# Side-chain edits in a minibinder against a putative pterin-4-alpha-carbinolamine dehydratase

A loop histidine, the second of an adjacent pair, marks the site studied here on a bacterial putative pterin-4-alpha-carbinolamine dehydratase. It lies just ahead of a strand whose edge was available to a 70-residue minibinder. Every structure and binding outcome described here was computed rather than measured.

Target sequence: MIELSSKQCTESPGDGSALGQDETEELLSSLEPRWQLGEERKSISFTFTFDNYYQTMAFVNVVAQIAHQQNHHPELLISYRQCNIRYSTHSVGGLSVNDFICAAKINIAQKL

Starting binder sequence: SEEEEEEGEFQAISVDEDPDGNEMRIYIIPLKMSKRAFKRAKKRLKKLGYKITKNKDGTYSVRRLTAEEQ

Co-folded model of the target and the binder:
Amino acid sequence: MIELSSKQCTESPGDGSALGQDETEELLSSLEPRWQLGEERKSISFTFTFDNYYQTMAFVNVVAQIAHQQNHHPELLISYRQCNIRYSTHSVGGLSVNDFICAAKINIAQKL
Amino acid sequence: SEEEEEEGEFQAISVDEDPDGNEMRIYIIPLKMSKRAFKRAKKRLKKLGYKITKNKDGTYSVRRLTAEEQ
């Protein structure tokens, strides 16, 4: 299996339709286990927790850079010690491989 | 006190749409909110699929709503 974090997001993931159940489950199983599948398989989300606001904002900047470089944007919820990240693909009405690629890149960046 | 003057509001910011039709949406929860501001934030966050709670130390915790909670 090719590492998701080494892939690049594309403009037209798949055939333009949302991932099916089997594909979603396979891709989700390759992510850090705390990534959560949203309702109707329409999103994935993860909450990162830090010791203080400065660590939280430093991480937020990393996420923003990944989203910019991949041109695939998340929803971010930022509080003093937490950053919740939610990925989805509106053009397909659900999830695409791009969501999982960006999720994998974020987890790799956090480890470094 | 003067530190209470730094009470803020839940903020929602949208930036640039990408080719997948996603806006980068950023929601910011201030360190402190008035009782009324918290009530507004809780209502807005629920519509966005989030649950907010106030911790004993006065900070806020947020998580995704479960299917049952939605």
């Amino acid at each position: 299996m090719i590492e998701l974090s080494s892939k690049q997001c594309t403009e037209s993931p798949g055939d333009g339709s949302a991932l099916g159940q089997d594909e979603t489950e396979e891709l989700l199983s390759s992510l850090e286990p705390r990534w959560q599948l949203g309702e109707e398989r329409k999103s994935i989300s993860f909450t990162f927790t830090f010791d203080n606001y400065y660590q939280t904002m430093a991480f937020v900047n990393v996420v923003a850079q990944i989203a910019h470089q991949q041109n695939h944007h998340p929803e971010l919820l930022i509080s003093y010690r937490q950053c919740n990240i939610r990925y989805s693909t509106h053009s397909v009405g659900g999830l695409s491989v791009n969501d999982f690629i960006c999720a994998a890149k974020i987890n790799i960046a956090q480890k470094l | 006190s003067e530190e209470e003057e730094e009470e803020g509001e839940f903020q929602a910011i949208s930036v640039d749409e990408d080719p997948d039709g996603n806006e980068m949406r950023i929601y910011i929860i201030p360190l402190k909110m008035s009782k009324r501001a918290f009530k507004r934030a809780k209502k807005r966050l629920k519509k966005l699929g989030y649950k907010i709670t106030k911790n004993k130390d006065g900070t806020y915790s947020v998580r995704r709503l479960t299917a049952e909670e939605q």

Initially, the binder loop from Asp18 to Met24 lay against that histidine, target His73, while the binder's second strand paired with target Pro74 to Ile78. Each variant was made from, and compared with, the best design so far, termed the working design. Residues below belong to the binder unless assigned to the target.

## Aspartate 20 to threonine and asparagine 22 to serine

Computed binding went down with these loop edits, and no reliable pose emerged. Asp20 had hydrogen-bonded to target His72 and Asn98, and Asn22 to the backbone of target His73, Ser88 and His90. Short hydroxyl side chains probably could not span this network.

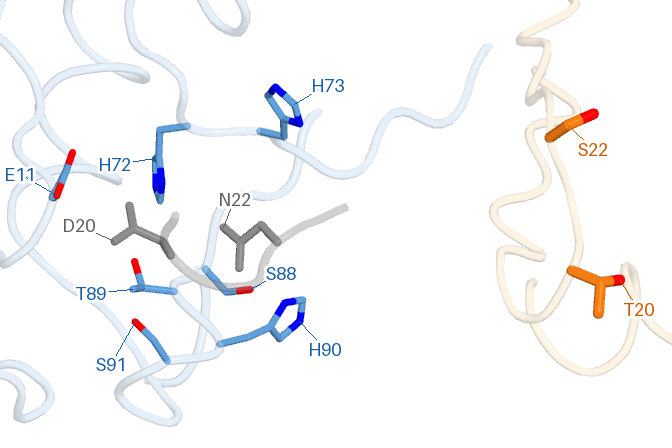
Aspartate 20 to threonine and asparagine 22 to serine, overlaid on the earlier pose near target His72 and His90, with old side chains gray, new ones orange and target residues blue. Dashes in these pictures mark polar contacts in a single prediction; some don't hold up in repeat predictions, and the text doesn't count them.

## Proline 19 to lysine and leucine 31 to phenylalanine

This pair raised computed binding and became the working design. Pro19 had rested against target Glu11 and Asn71; Lys19 contacted target Thr10 and Asn71 and hydrogen-bonded to target Cys9 and Ser12. Phe31, also in a loop, kept leucine's contact with target Tyr80. The added bonds may have outweighed two lost strand contacts, although neither edit was tested alone.

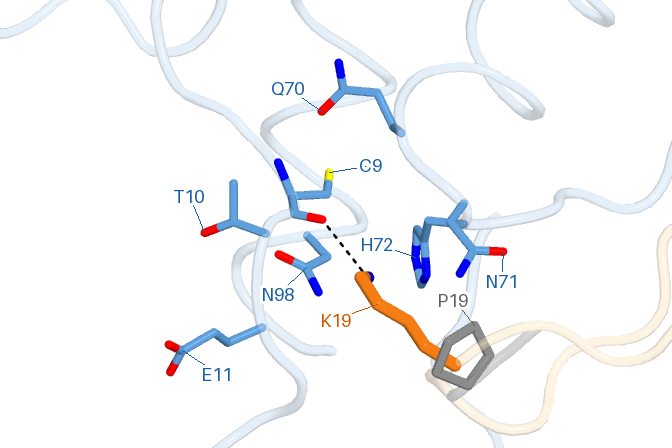
Proline 19 to lysine, beside target Cys9, Thr10 and Asn71.

## Glycine 21 to asparagine, isoleucine 26 to leucine and isoleucine 28 to asparagine

Computed binding fell sharply, leaving the binder's placement uncertain. The original residues had only grazed the target, so contacts explained little. Removing two beta-branched isoleucines may have destabilized the pairing strand.

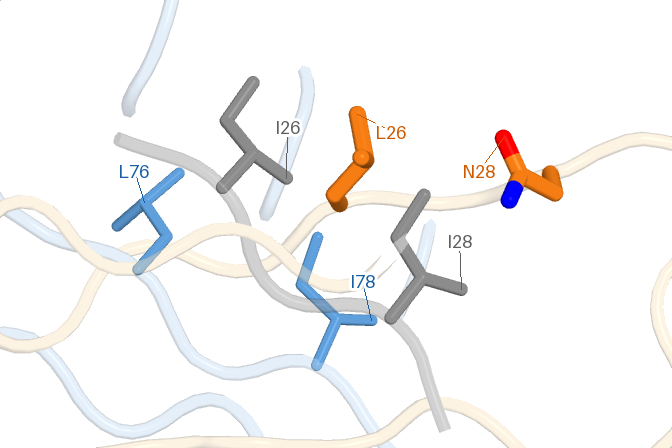
Isoleucine 26 to leucine and isoleucine 28 to asparagine, overlaid on the earlier pose beside target Leu76 and Ile78.

## Aspartate 18 to threonine, asparagine 22 to leucine and glutamate 23 to threonine

These loop edits sent computed binding far down, without a dependable pose. Asp18 and Asn22 had both hydrogen-bonded to the backbone of target His73. Leucine's side chain cannot do so, which plausibly contributed.

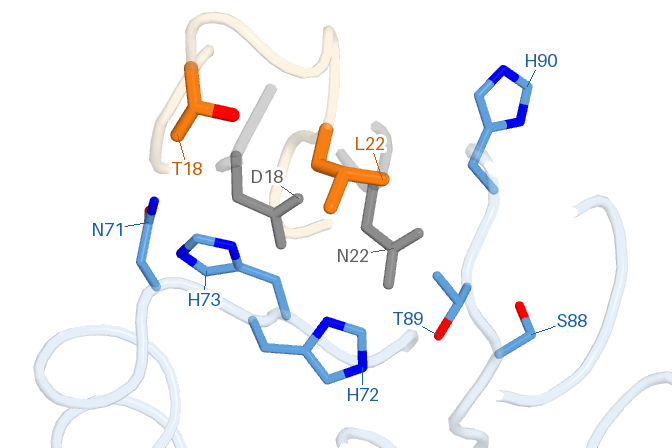
Asparagine 22 to leucine and aspartate 18 to threonine, near target His73 and Ser88.

## Glutamate 5 to leucine and glutamate 17 to lysine

Computed binding declined. Neither helix position 5 nor loop position 17 touched the target steadily, before or after. Met24 lost its backbone hydrogen bond to target His73, suggesting an indirect effect.

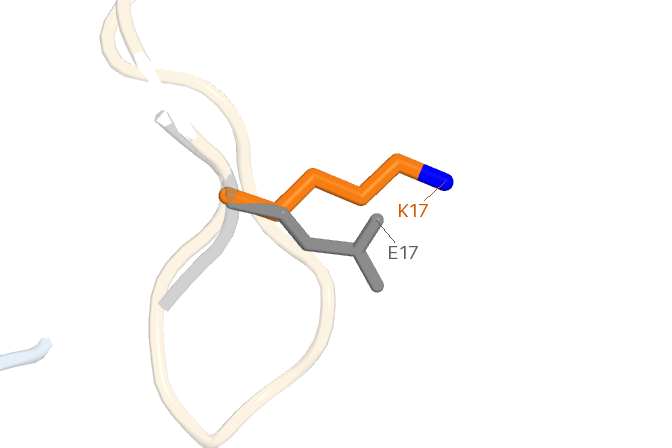
Glutamate 17 to lysine, with no target residue close enough to draw.

## Methionine 24 to tryptophan, arginine 25 to tyrosine and tyrosine 27 to phenylalanine

A large drop in computed binding followed, and the pose was unresolved. Met24 had nestled among target Ala64, His73, Pro74 and Leu76, where tryptophan may have been too bulky. On the strand, phenylalanine lacked the hydroxyl that Tyr27 had offered target Glu75.

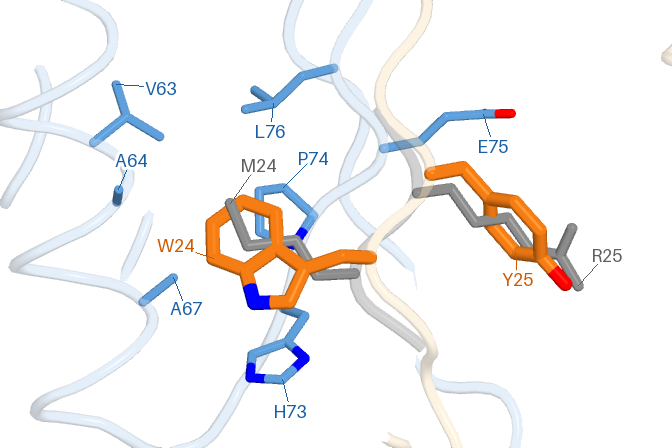
Methionine 24 to tryptophan and arginine 25 to tyrosine, near target Ala64, Pro74 and Glu75.

## Glutamate 7 to proline and valine 62 to phenylalanine

Together these edits lowered computed binding steeply and yielded no trustworthy complex. Val62, on the fourth strand, had touched target Leu77, whereas Glu7 had no steady partner. Either proline's constraint on its loop or the larger ring could have been responsible.

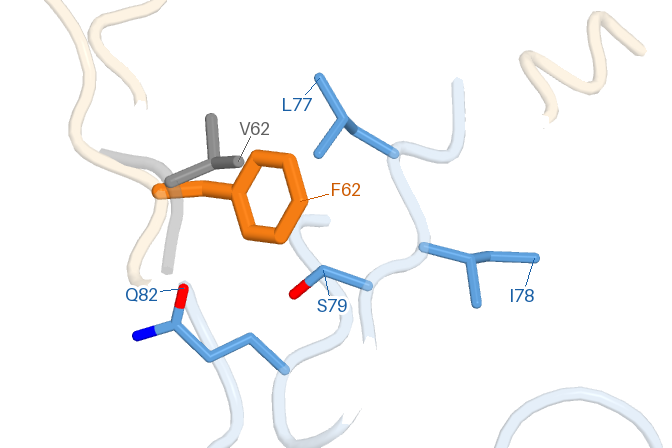
Valine 62 to phenylalanine, overlaid on the earlier pose near target Leu77 and Gln82.

## Lysine 19 to serine and tyrosine 50 to lysine

Computed binding went down in this variant. Ser19 touched target Glu11 but made none of lysine's hydrogen bonds. On the third strand, Lys50 still met target Leu77 but lost tyrosine's contacts with target Glu75 and Asn84. Either loss could have mattered.

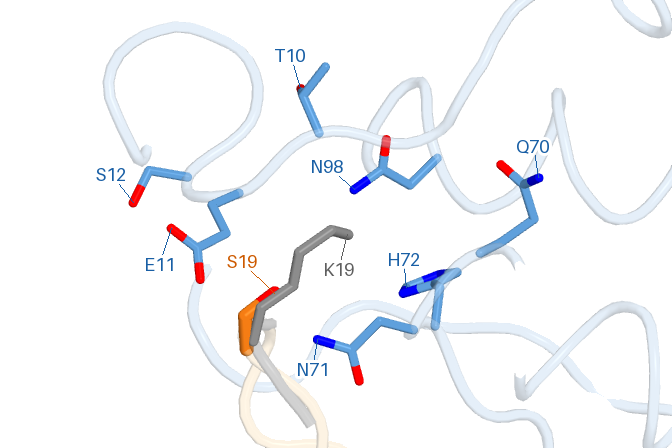
Lysine 19 to serine, near target Thr10, Glu11 and Ser12.

## Aspartate 16 to tyrosine, arginine 25 to isoleucine and isoleucine 29 to methionine

The combination drove computed binding far down, and the binder could not be placed reliably. Arg25 and Ile29 had paired with the target backbone while their side chains lay against it, so their replacements may have disturbed both ends of the pairing.

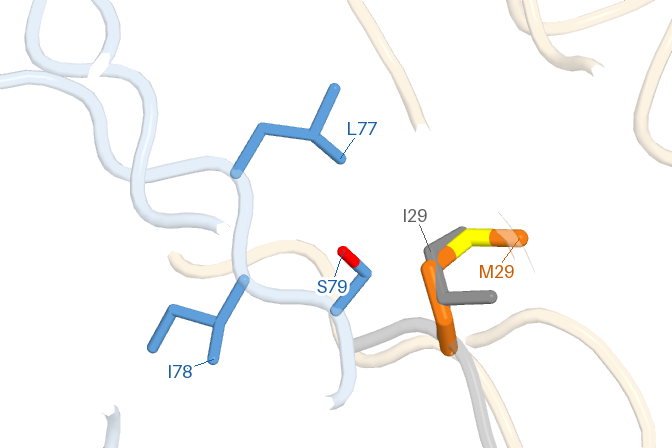
Isoleucine 29 to methionine, beside target Leu77, Ile78 and Ser79.

## Glycine 21 to tryptophan and glutamate 23 to glutamine

Here computed binding decreased. Trp21 found no steady partner, and Gln23 only brushed target His73. Although Asn22 gained hydrogen bonds, Asp18 lost its contacts with target Asn71, His72 and His73, suggesting an unfavorable loop rearrangement.

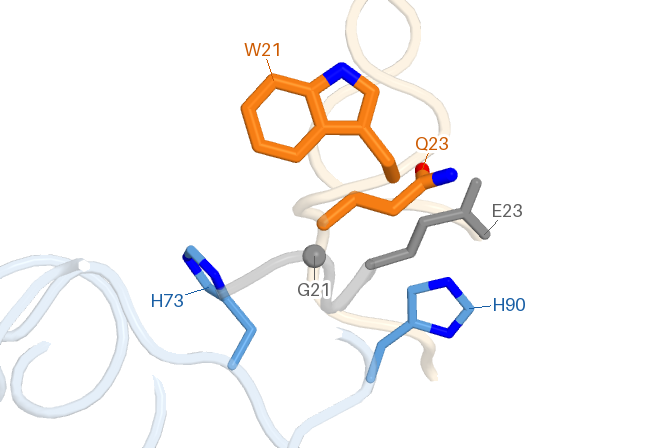
Glutamate 23 to glutamine and glycine 21 to tryptophan, near target His73 and His90.

## Phenylalanine 31 to tryptophan and leucine 48 to glutamine

The two edits reduced computed binding. Trp31 still met target Tyr80, and position 48, in the second helix, remained without steady contact. Elsewhere, Asn22 stopped packing against target His73 and Arg25 lost its backbone bond to target Pro74, perhaps because the binder shifted.

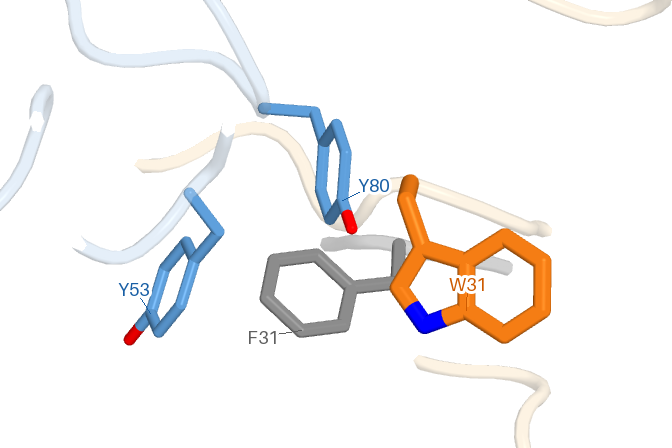
Phenylalanine 31 to tryptophan, beside target Tyr53 and Tyr80.

## Aspartate 18 to serine and methionine 24 to arginine

Computed binding dropped heavily, with no credible pose. Both original residues had contacted target His73. Serine may have been too short to replace aspartate, and charged arginine ill suited to methionine's largely nonpolar surroundings.

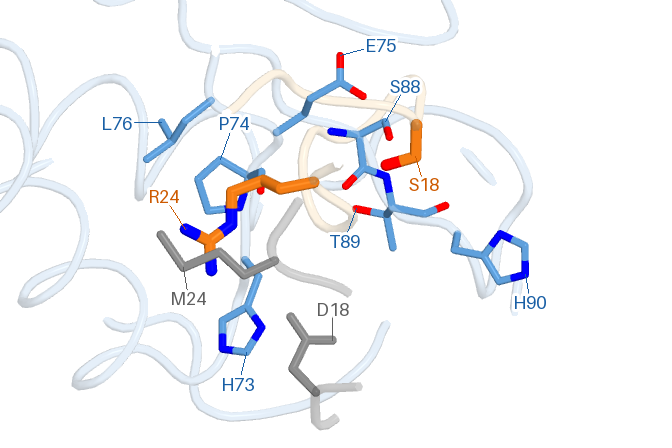
Methionine 24 to arginine and aspartate 18 to serine, overlaid on the earlier pose near target His73 and Leu76.

## Glutamate 23 to aspartate and leucine 45 to tyrosine

This variant's computed binding went far down, and its pose was uncertain. Glu23 had only skimmed target His73 and Pro74, as Leu45 in the second helix had target Leu77. Such marginal contacts did not explain the loss.

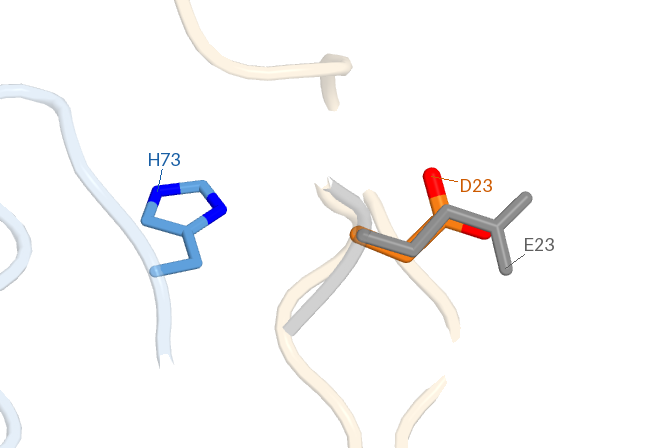
Glutamate 23 to aspartate, beside target His73.

## Alanine 12 to leucine, valine 15 to glycine and valine 62 to phenylalanine

Computed binding went up greatly, and all three edits entered the working design. Whereas valine had packed only against target Leu77, Phe62 also covered target Thr47, Ser79, Gln82 and Asn84. Lys19 and Tyr60 gained hydrogen bonds, while Tyr27 let go of target Glu75.

Positions 12 and 15 made no steady contact, so the ring's broader coverage was the most visible explanation. However, Phe62 had fared badly alongside Pro7: either that proline was harmful, or Leu12 and Gly15 helped accommodate the ring.

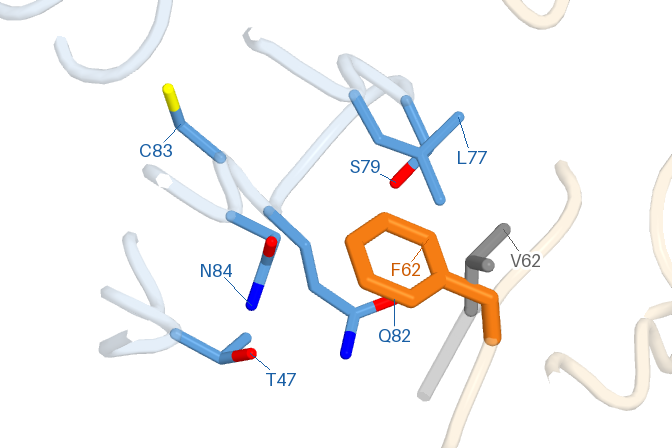
Valine 62 to phenylalanine, near target Thr47, Leu77 and Asn84.

## Leucine 45 to methionine and phenylalanine 62 to glutamine

These edits brought computed binding down sharply. Met45 preserved the contact with target Leu77. Gln62 hydrogen-bonded to target Leu77, Ser79 and Asn84 but no longer reached target Thr47, suggesting that polar bonds substituted poorly for an aromatic face.

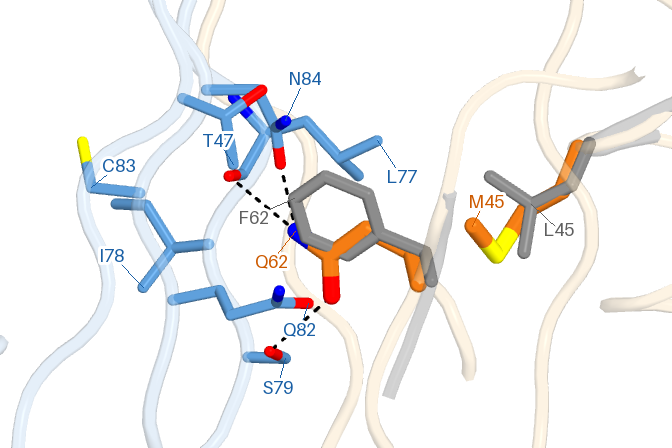
Phenylalanine 62 to glutamine and leucine 45 to methionine, near target Leu77, Ser79 and Asn84.

## Isoleucine 26 to leucine, tyrosine 50 to glycine and tyrosine 60 to arginine

Computed binding fell a long way. Leu26 lost touch with target Leu76, Gly50 abandoned target Leu77, Asn84 and Arg86, and Arg60 lacked the backbone bond to target Ser79. A new salt bridge from Arg64 to target Glu75 apparently could not compensate.

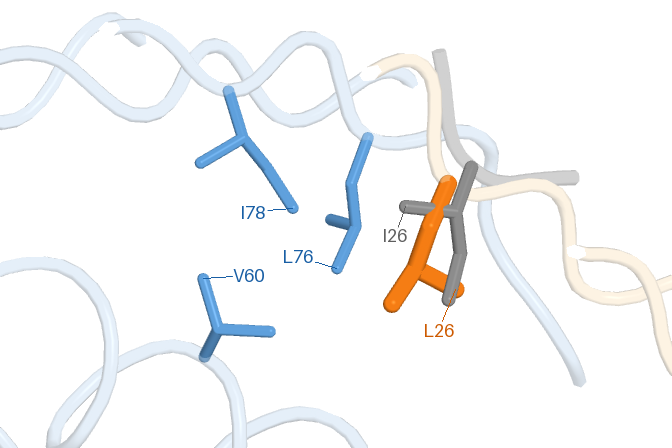
Isoleucine 26 to leucine, beside target Val60, Leu76 and Ile78.

## Glycine 15 to isoleucine, arginine 25 to serine and phenylalanine 62 to valine

The result was a steep fall in computed binding. Val62 touched only target Leu77, Ser25 lost arginine's contacts with target Pro74 and Glu75, and Ile15 had no steady partner. This was consistent with a role for the ring at position 62, without isolating it.

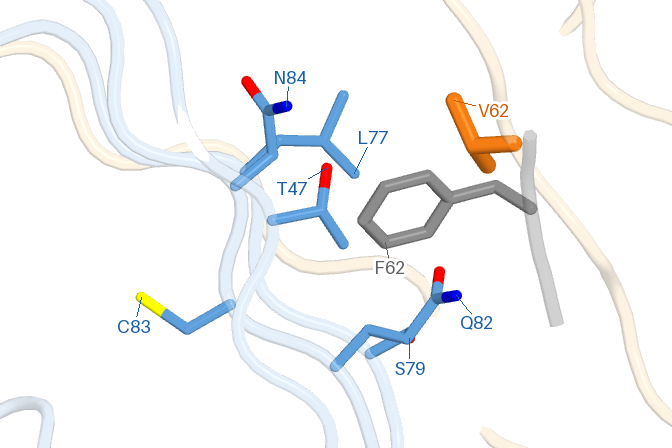
Phenylalanine 62 to valine, near target Thr47, Leu77 and Gln82.

## Aspartate 18 to asparagine and aspartate 20 to tyrosine

Replacing both aspartates lowered computed binding greatly and left no reliable pose. Asp18 had bonded to target His73, and Asp20 to target His72, Ser91 and Asn98. This polar niche probably suited compact carboxylates better than an amide and a bulky ring.

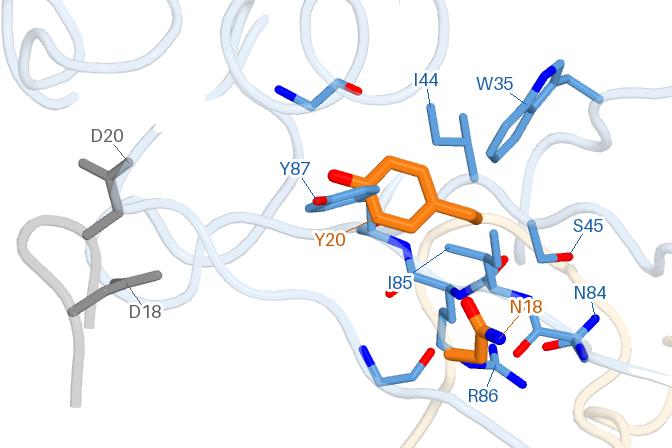
Aspartate 20 to tyrosine and aspartate 18 to asparagine, overlaid on the earlier pose, with target Trp35, Glu75 and Arg86 drawn.

## The final design and the target's preferences

The best design combined proline 19 to lysine and leucine 31 to phenylalanine with alanine 12 to leucine, valine 15 to glycine and valine 62 to phenylalanine. Its computed binding was far above that of the start, and its interface was confidently predicted.

Final binder sequence: SEEEEEEGEFQLISGDEDKDGNEMRIYIIPFKMSKRAFKRAKKRLKKLGYKITKNKDGTYSFRRLTAEEQ

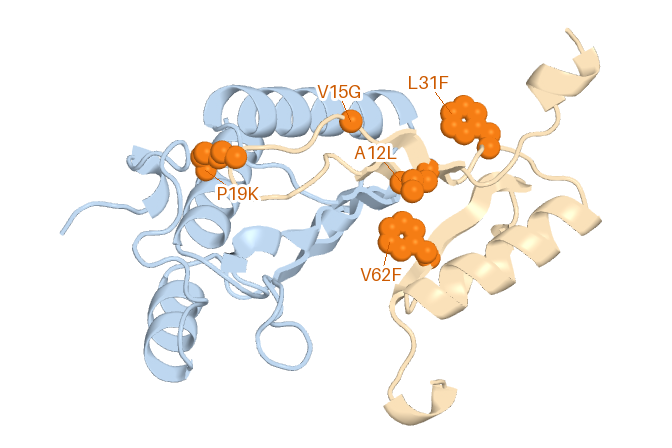
The final complex, with the target pale blue, the binder pale orange and side chains differing from the start as orange spheres.

Because edits always came in groups, preferences at single positions remained inferences. Around target His72 and His73, the predictions favored compact hydrogen-bonding residues (Asp18, Asp20 and Asn22), a long Lys19 reaching target Cys9, and a flexible, nonpolar Met24. Along the target strand, they favored intact backbone pairing through Arg25, Tyr27 and Ile29, with beta-branched Ile26 against target Leu76 and Ile78. Aromatic rings completed the preferred interface: Phe31 beside target Tyr80, and Tyr50 and Phe62 over target Leu77 and Asn84. The predictions disfavored variants that replaced the loop's aspartate and asparagine anchors, put bulk or charge at position 24, altered the pairing strand, or removed the ring at position 50 or 62.